Researcher: The target is a STAS/SEC14 domain-containing protein from Sphingobium.

Target sequence: MRVFSPAARGHLAFEVRERDGCVRVFGAGLWSPDEAQAHFRALEQTILKLRRERAPVRVLVNLREAAVQTAQTADLMRTWTARIYRAADRVAVVCATTLLALQIRHVANVPNLATFQDVFLAEEWIGEPDPA

Starting nanobody sequence: EVQLVESGGGLVKPGGSLRLSCAASGFTISEALTAWFRQAPGKEREFVSAINWDGITFYARSVKGRFTISRDNAKNSLYLQMNSLRAEDTAVYYCAANEDVSVSFRAENYGYWGQGTLVTVSS

Predicted structure:
Amino acid sequence: MRVFSPAARGHLAFEVRERDGCVRVFGAGLWSPDEAQAHFRALEQTILKLRRERAPVRVLVNLREAAVQTAQTADLMRTWTARIYRAADRVAVVCATTLLALQIRHVANVPNLATFQDVFLAEEWIGEPDPA
Amino acid sequence: EVQLVESGGGLVKPGGSLRLSCAASGFTISEALTAWFRQAPGKEREFVSAINWDGITFYARSVKGRFTISRDNAKNSLYLQMNSLRAEDTAVYYCAANEDVSVSFRAENYGYWGQGTLVTVSS
């Protein structure tokens, strides 16, 4: 039985998986600029902590239920992703549509980011060891 | 017109190596998502490996560590180096391409295909 969670009210949320520190982001629908700003602020604090304890960080962003975002929200994504991520990090983004995937590729300023249509492939790539 | 032509298939013994090539024309390979799929007799076409715009590579679990995908932008060509070959690697290997940037294991998400090249791994 699938239980609807209030934390998934068509917004942005994330959690840290305890066993490996993987950050798991879930996004649905359209995000307001305020909602996106709050999300990225919290995410930055979490990533800074993780990087001190276990660098580099691994992030799985599940946007299968997300819409293409407005230009204002996309600008926030550009600014925050440039601020948050480093070249050694690994970010997988799961997109249901080509338009969202293209938006992510154009606005996300992340050196090691890939988009996927399949959560399984994203999970596998996120789990790969870092190059020696 | 977009065209993909595979070559390099053949008969090889278990433990051996083989290098597949895919010559692309009608588009610039470094600006596309390109992939290798394979199809064994009686089975569905399955994902093997891909390389995206940024040069990031992806592998099916069954080939990881044994196969290496690469491309040569000057020759507009995609390659698959296959080492430590096993009988279960016997299949027709296909080169595929998509204008979309998202990796998928599903063949129906790729719009362009080559004709295939047969790899047989047998004693």
């Amino acid at each position: 039985m699938r239980v609807f969670s209030p934390a998934a009210r068509g917004h942005l949320a994330f959690e840290v998986r305890e066993r490996d520190g993987c950050v798991r982001v879930f996004g649905a629908g359209l995000w307001s600029p305020d909602e996106a700003q709050a999300h990225f602020r919290a995410l930055e604090q979490t990533i800074l902590k993780l990087r001190r304890e276990r660098a580099p960080v691994r992030v799985l962003v599940n946007l299968r239920e997300a819409a293409v975002q407005t230009a204002q929200t996309a600008d926030l994504m550009r600014t925050w992703t440039a601020r948050i991520y480093r070249a050694a990090d690994r970010v997988a983004v799961v997109c249901a549509t080509t338009l969202l995937a293209l938006q992510i590729r154009h606005v996300a300023n992340v050196p090691n980011l890939a988009t996927f249509q399949d959560v399984f492939l994203a999970e596998e790539w996120i789990g790969e060891p870092d190059p020696a | 017109e977009v065209q993909l032509v595979e070559s390099g298939g053949g008969l090889v013994k278990p433990g051996g190596s083989l290098r597949l090539s895919c010559a692309a024309s009608g588009f610039t390979i470094s600006e596309a998502l390109t992939a290798w799929f394979r199809q064994a007799p009686g089975k569905e076409r399955e994902f093997v490996s891909a390389i995206n715009w940024d040069g990031i590579t992806f592998y099916a679990r069954s080939v990881k560590g044994r196969f290496t995908i690469s491309r040569d932008n000057a020759k507009n060509s995609l390659y698959l180096q296959m080492n430590s070959l096993r009988a279960e690697d016997t299949a027709v290997y296909y080169c595929a391409a998509n204008e979309d940037v998202s990796v998928s294991f599903r063949a129906e998400n790729y719009g362009y295909w080559g004709q295939g090249t047969l790899v047989t791994v047998s004693s």

All structures and outcomes here are computed predictions, so real binding may differ.

What happens with binder changes Phe58Glu and Val101Glu, numbering each chain sequentially?

Modeller: Phe58 in CDR2 rests against target Ala114, Phe116 and Trp125. Val101 in CDR3 contacts target Ala101, Leu102 and Arg105, and its backbone hydrogen-bonds to Thr115. The pair is predicted to be damaging, and no reliable complex emerges. Burying charges against these largely nonpolar patches is probably costly.

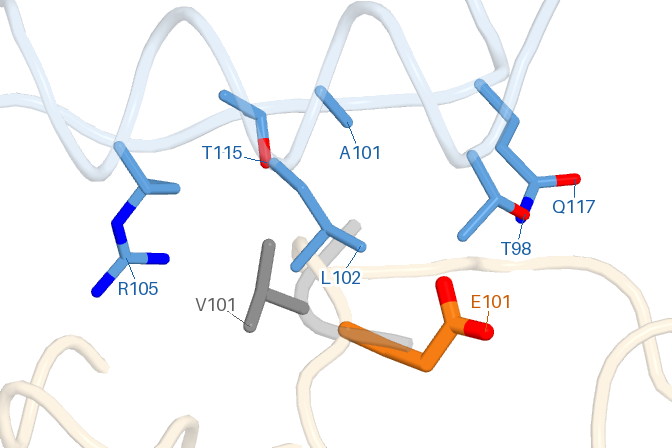
Val101Glu overlaid on the earlier pose near target Ala101, Leu102 and Arg105, with the old side chain gray, the new orange and target residues blue. Throughout, dashed lines are the polar contacts of just the one model drawn; the text goes by what most predictions agree on, which may be fewer bonds.

Researcher: What about Asp54Glu with Ser102Asn?

Modeller: Binder Asp54 grazes target Leu113, while Ser102 hydrogen-bonds to target Thr115 and lies against Phe116 and Gln117. Predicted affinity is lower than for the start, with no dependable placement. Asparagine may crowd serine's site, though the changes aren't separated.

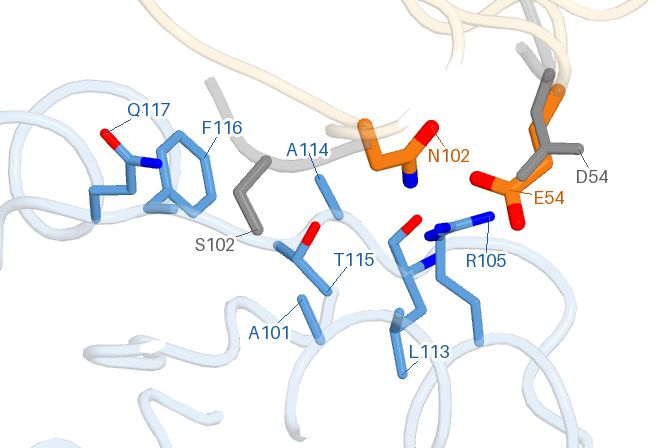
Ser102Asn and Asp54Glu with target Leu113, Thr115, Phe116 and Gln117.

Researcher: And Ser104Gly alone?

Modeller: This binder serine touches target Gln117 and hydrogen-bonds to Asp118. Replacing it is predicted to be damaging. The binding geometry is uncertain, but glycine removes the hydroxyl and may loosen CDR3.

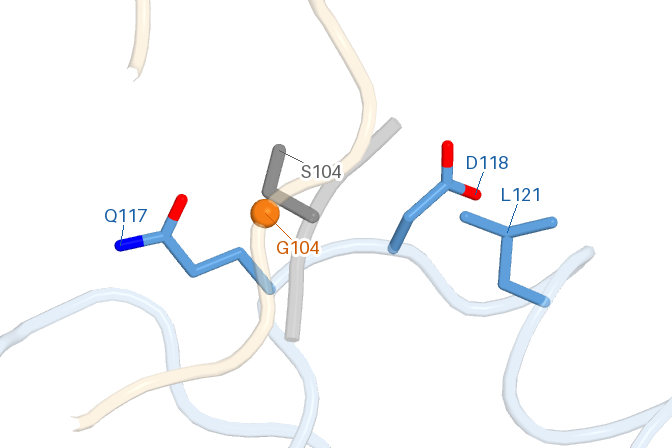
Ser104Gly beside target Gln117, Asp118 and Leu121.

Researcher: How does Ser104Lys fare at that same contact with target Gln117 and Asp118?

Modeller: It lowers predicted affinity and leaves the complex poorly defined. Despite the nearby negative charge, lysine may be too long to fit.

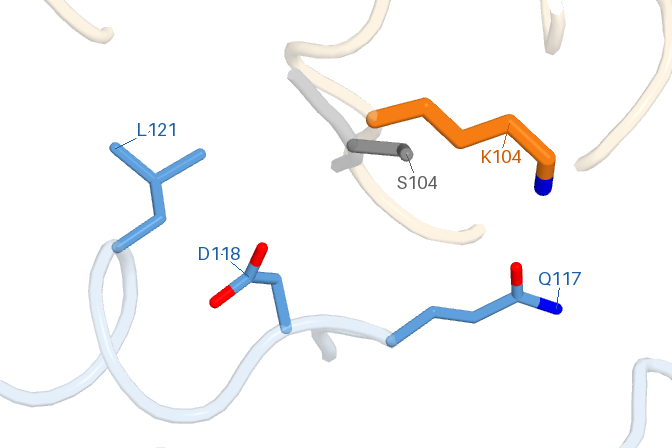
Ser104Lys beside target Gln117, Asp118 and Leu121.

Researcher: What do Asn52Leu and Arg106Lys do together?

Modeller: Binder Asn52 only brushes target Ala114, as Arg106 does target Asp118. The mutant is predicted to be damaging and has no trustworthy pose. Such faint contacts don't explain the result.

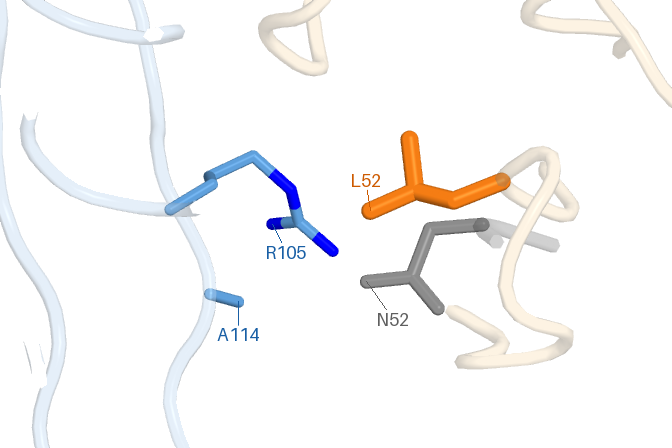
Asn52Leu near target Arg105 and Ala114.

Researcher: How about Phe58Gln with Phe105Trp?

Modeller: Binder Phe58 covers the target's Phe116 and Trp125 patch. Phe105 leans on target Asp118 and Leu121, with a backbone hydrogen bond to Asp118. Predicted affinity is lower, and the binder's placement is unclear. Either lost aromatic packing at 58 or extra bulk at 105 could be responsible.

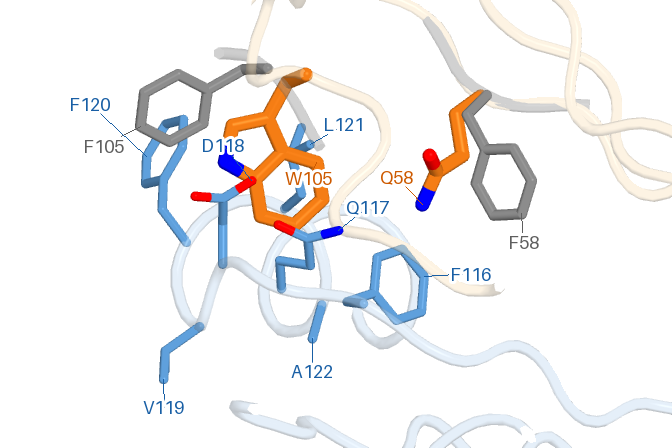
Phe58Gln and Phe105Trp overlaid on the earlier pose, with target Phe116, Asp118 and Leu121.

Researcher: And Asp54Glu with Val101Trp?

Modeller: Binder Asp54 skims target Leu113, and Val101 meets the target helix at Ala101, Leu102 and Arg105. This is predicted to be damaging, so the start remains the running best. No convincing complex forms in the model. Tryptophan may be too large, although Asp54Glu could contribute.

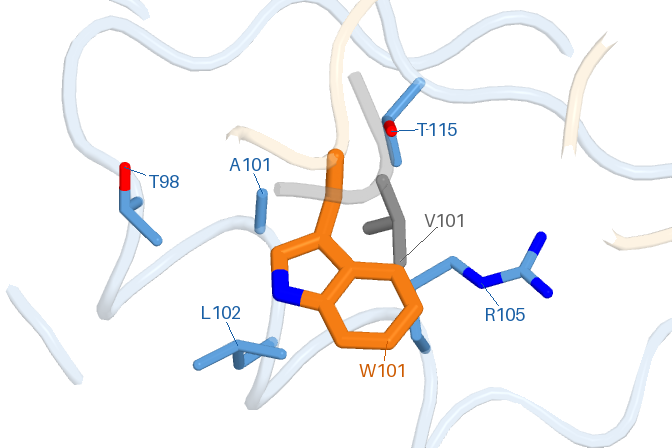
Val101Trp with target Ala101, Leu102 and Arg105.

Researcher: What follows from Asp100Ile and Phe105Ile?

Modeller: Binder Asp100 hydrogen-bonds to target Thr98 and Gln117, while Phe105 contacts target Asp118 and Leu121. The pair is predicted to be tolerated, with affinity about level, and isn't carried forward. Ile100 scarcely reaches Thr98, but Ile105 preserves phenylalanine's contacts and binder Lys64 gains a salt bridge to target Glu124. Gains and losses may cancel.

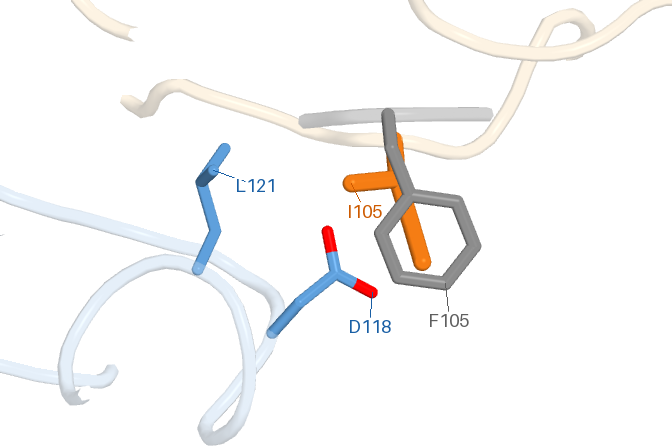
Phe105Ile with target Asp118 and Leu121.

Researcher: What about Val101Pro with Phe105Arg?

Modeller: Binder Val101 sits against the target helix and bonds through its backbone to Thr115, while Phe105 meets target Asp118 and Leu121. Predicted affinity is much higher, making this the running best. Pro101 keeps the helix contacts without the Thr115 bond. Binder Arg105 touches Leu121 but gives up Asp118, and the backbone of binder Glu31 gains a hydrogen bond to the target's Arg105. Proline may stiffen CDR3 in a suitable shape, and arginine may suit the acidic surroundings, but neither can be credited alone.

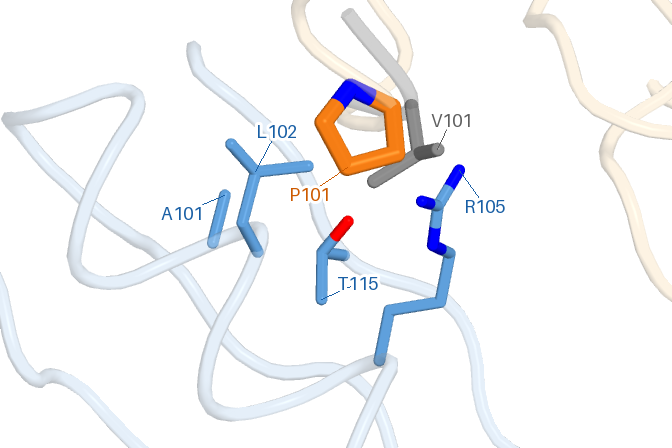
Val101Pro with target Ala101, Leu102, Arg105 and Thr115.

Researcher: On that background, what does Asp54Gly do?

Modeller: Binder Asp54 now lightly touches target Val110 and Pro111. The change is predicted to be advantageous and joins the running best. Gly54 just grazes Pro111, while binder Asn52 gains a hydrogen bond to the target's Leu113 backbone and binder Val103 loses its backbone bond to target Gln117. Glycine may let the CDR2 turn settle more comfortably.

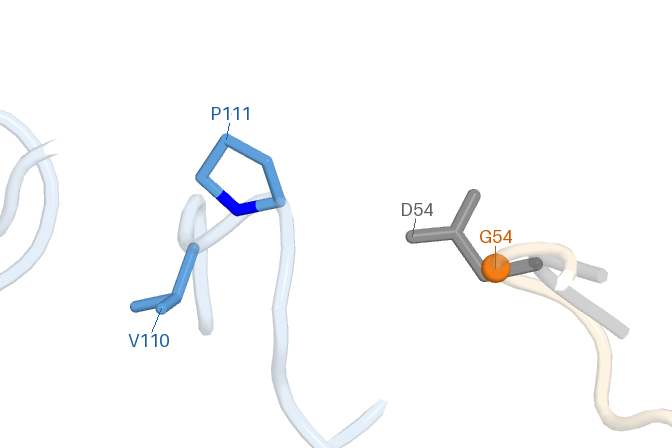
Asp54Gly near target Val110 and Pro111.

Researcher: And Pro101Asn?

Modeller: The binder's proline nestles against target Ala101 and Leu102. Predicted affinity is far lower with asparagine, so proline stays. Asn101 only skims target Arg105 and Thr115, and binder Glu31 and Asn52 lose their hydrogen bonds. Together with the glutamate and tryptophan mutants, this suggests a preference for compact, nonpolar residues.

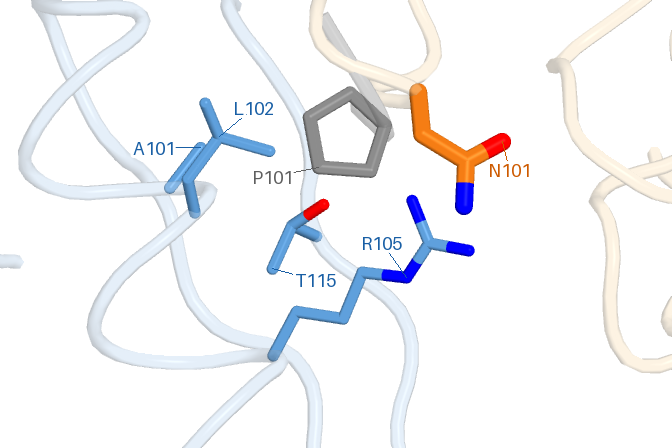
Pro101Asn with target Ala101, Leu102, Arg105 and Thr115.

Researcher: How do Val103Leu and Ser104Thr compare?

Modeller: Binder Val103 pairs backbones with target Thr115 and contacts Phe116, while Ser104 now hardly reaches target Leu121. Together the changes are predicted to be advantageous, and both enter the running best. Leu103 keeps valine's contacts, reaches Leu121 and restores the backbone bond to target Gln117, which Thr104 also touches. Fuller packing may outweigh the hydrogen bonds lost at binder Asn52, Asp100 and the Ser102 backbone.

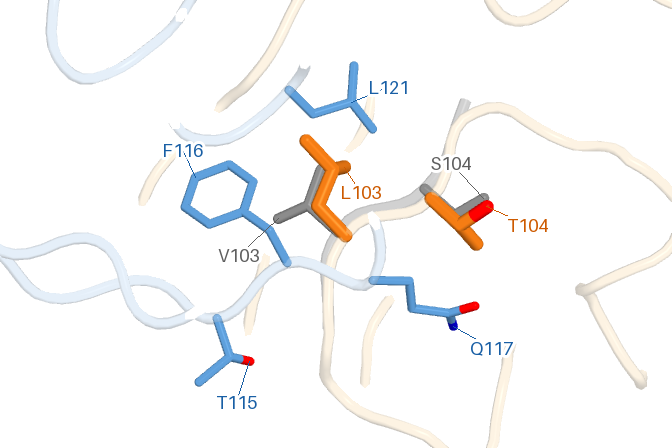
Val103Leu and Ser104Thr with target Thr115, Phe116, Gln117 and Leu121.

Researcher: What happens with Phe58Met and Asp100Thr?

Modeller: Binder Phe58 lies on target Ala114, Phe116 and Trp125, and Asp100 hydrogen-bonds to target Thr98. This mutant is predicted to be severely damaging. Met58 contacts target Leu121 instead, and binder Leu103 loses its contact there. Thr100 touches Thr98 without the bond. Leaving the aromatic patch is a plausible cause, but the two effects are entangled.

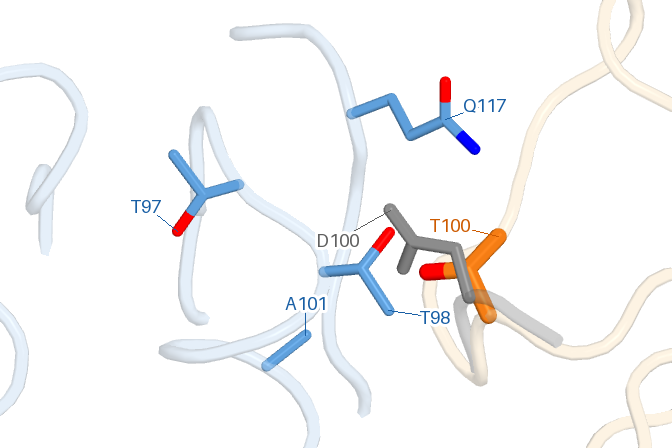
Asp100Thr near target Thr97, Thr98 and Gln117.

Researcher: And Ser102Trp?

Modeller: Binder Ser102 tucks against target Phe116 and hydrogen-bonds to Thr115 and Gln117. Predicted affinity drops sharply, and no credible pose remains. As the asparagine mutant also suggests, there is probably little room beside this strand.

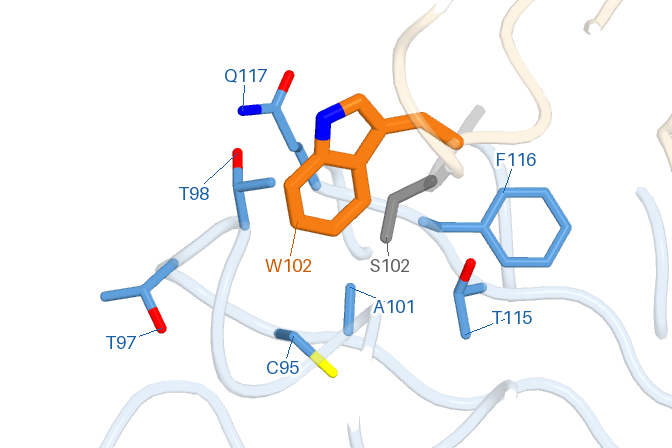
Ser102Trp with target Cys95, Thr115, Phe116 and Gln117.

Researcher: What about Phe58Leu with Asp100Thr?

Modeller: Again, binder Phe58 starts on the target's aromatic patch and Asp100 bonds to target Thr98. Predicted affinity is much lower than for the running best. Leu58 shifts to target Leu121, Thr100 lacks the hydrogen bond, and binder Trp53 loses contact with target Leu113 and Thr115. Hydrophobicity alone may not replace the ring, though the shared Asp100Thr could explain both this and the methionine result.

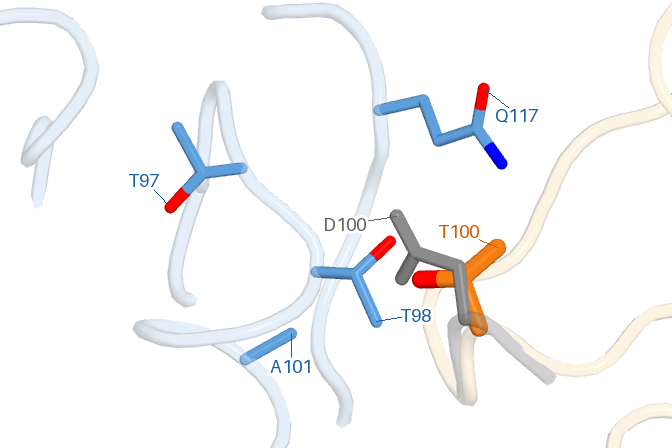
Asp100Thr with target Thr98, Ala101 and Gln117.

Researcher: How does Thr104Asn fare?

Modeller: Binder Thr104 rests on target Gln117. The change is predicted to be damaging, so threonine stays. Asn104 still touches Gln117, which gains a hydrogen bond to binder Asp100 and loses one to binder Asn109. That exchange doesn't clearly explain the decline.

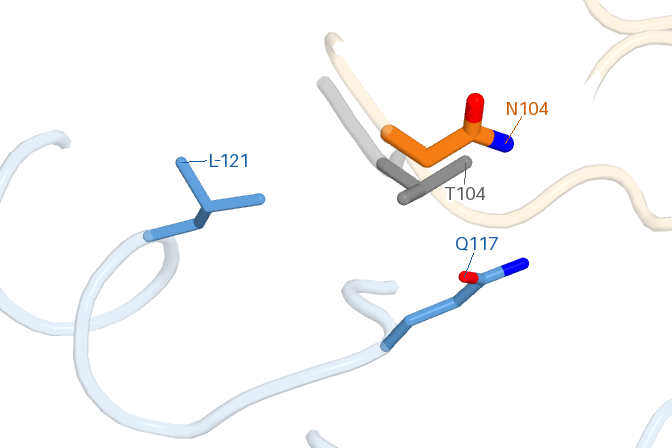
Thr104Asn beside target Gln117 and Leu121.

Researcher: Which design is best overall?

Modeller: The one carrying Asp54Gly, Val101Pro, Val103Leu, Ser104Thr and Phe105Arg has much higher predicted affinity than the start and a confidently modelled interface.

Its sequence is: EVQLVESGGGLVKPGGSLRLSCAASGFTISEALTAWFRQAPGKEREFVSAINWGGITFYARSVKGRFTISRDNAKNSLYLQMNSLRAEDTAVYYCAANEDPSLTRRAENYGYWGQGTLVTVSS

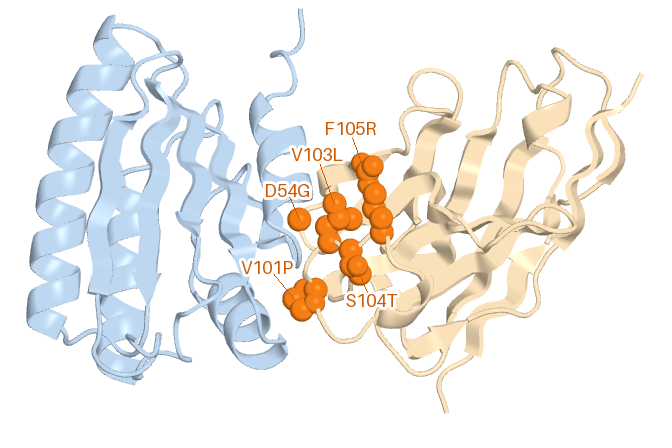
The whole final complex, with the target pale blue, the binder pale orange and side chains that differ from the start as orange spheres.

Researcher: What does this target want from a binder?

Modeller: The predictions favor a CDR3 running along target Thr115 to Gln117, held by backbone hydrogen bonds from binder position 103. They prefer compact, nonpolar proline at 101 against the target helix and small, hydrogen-bonding serine at 102. Leucine at 103, reaching target Phe116 and Leu121, does well alongside threonine at 104. Position 105 seems more permissive, and in the best design its arginine touches target Leu121 and forms a salt bridge with Glu124.

In CDR2, they favor glycine at 54 and keeping aromatic Phe58 on target Phe116 and Trp125, with binder Trp53 and Ile56 adding packing. Binder Lys64, Asp100 and Asn109 supply polar links to target Glu128, Thr98 and Gln117, respectively.

They disfavor polar or bulky residues at binder 101, larger ones at 102, and glycine, lysine or asparagine at 104. Replacing Phe58 also looks risky, though that evidence comes entirely from paired changes.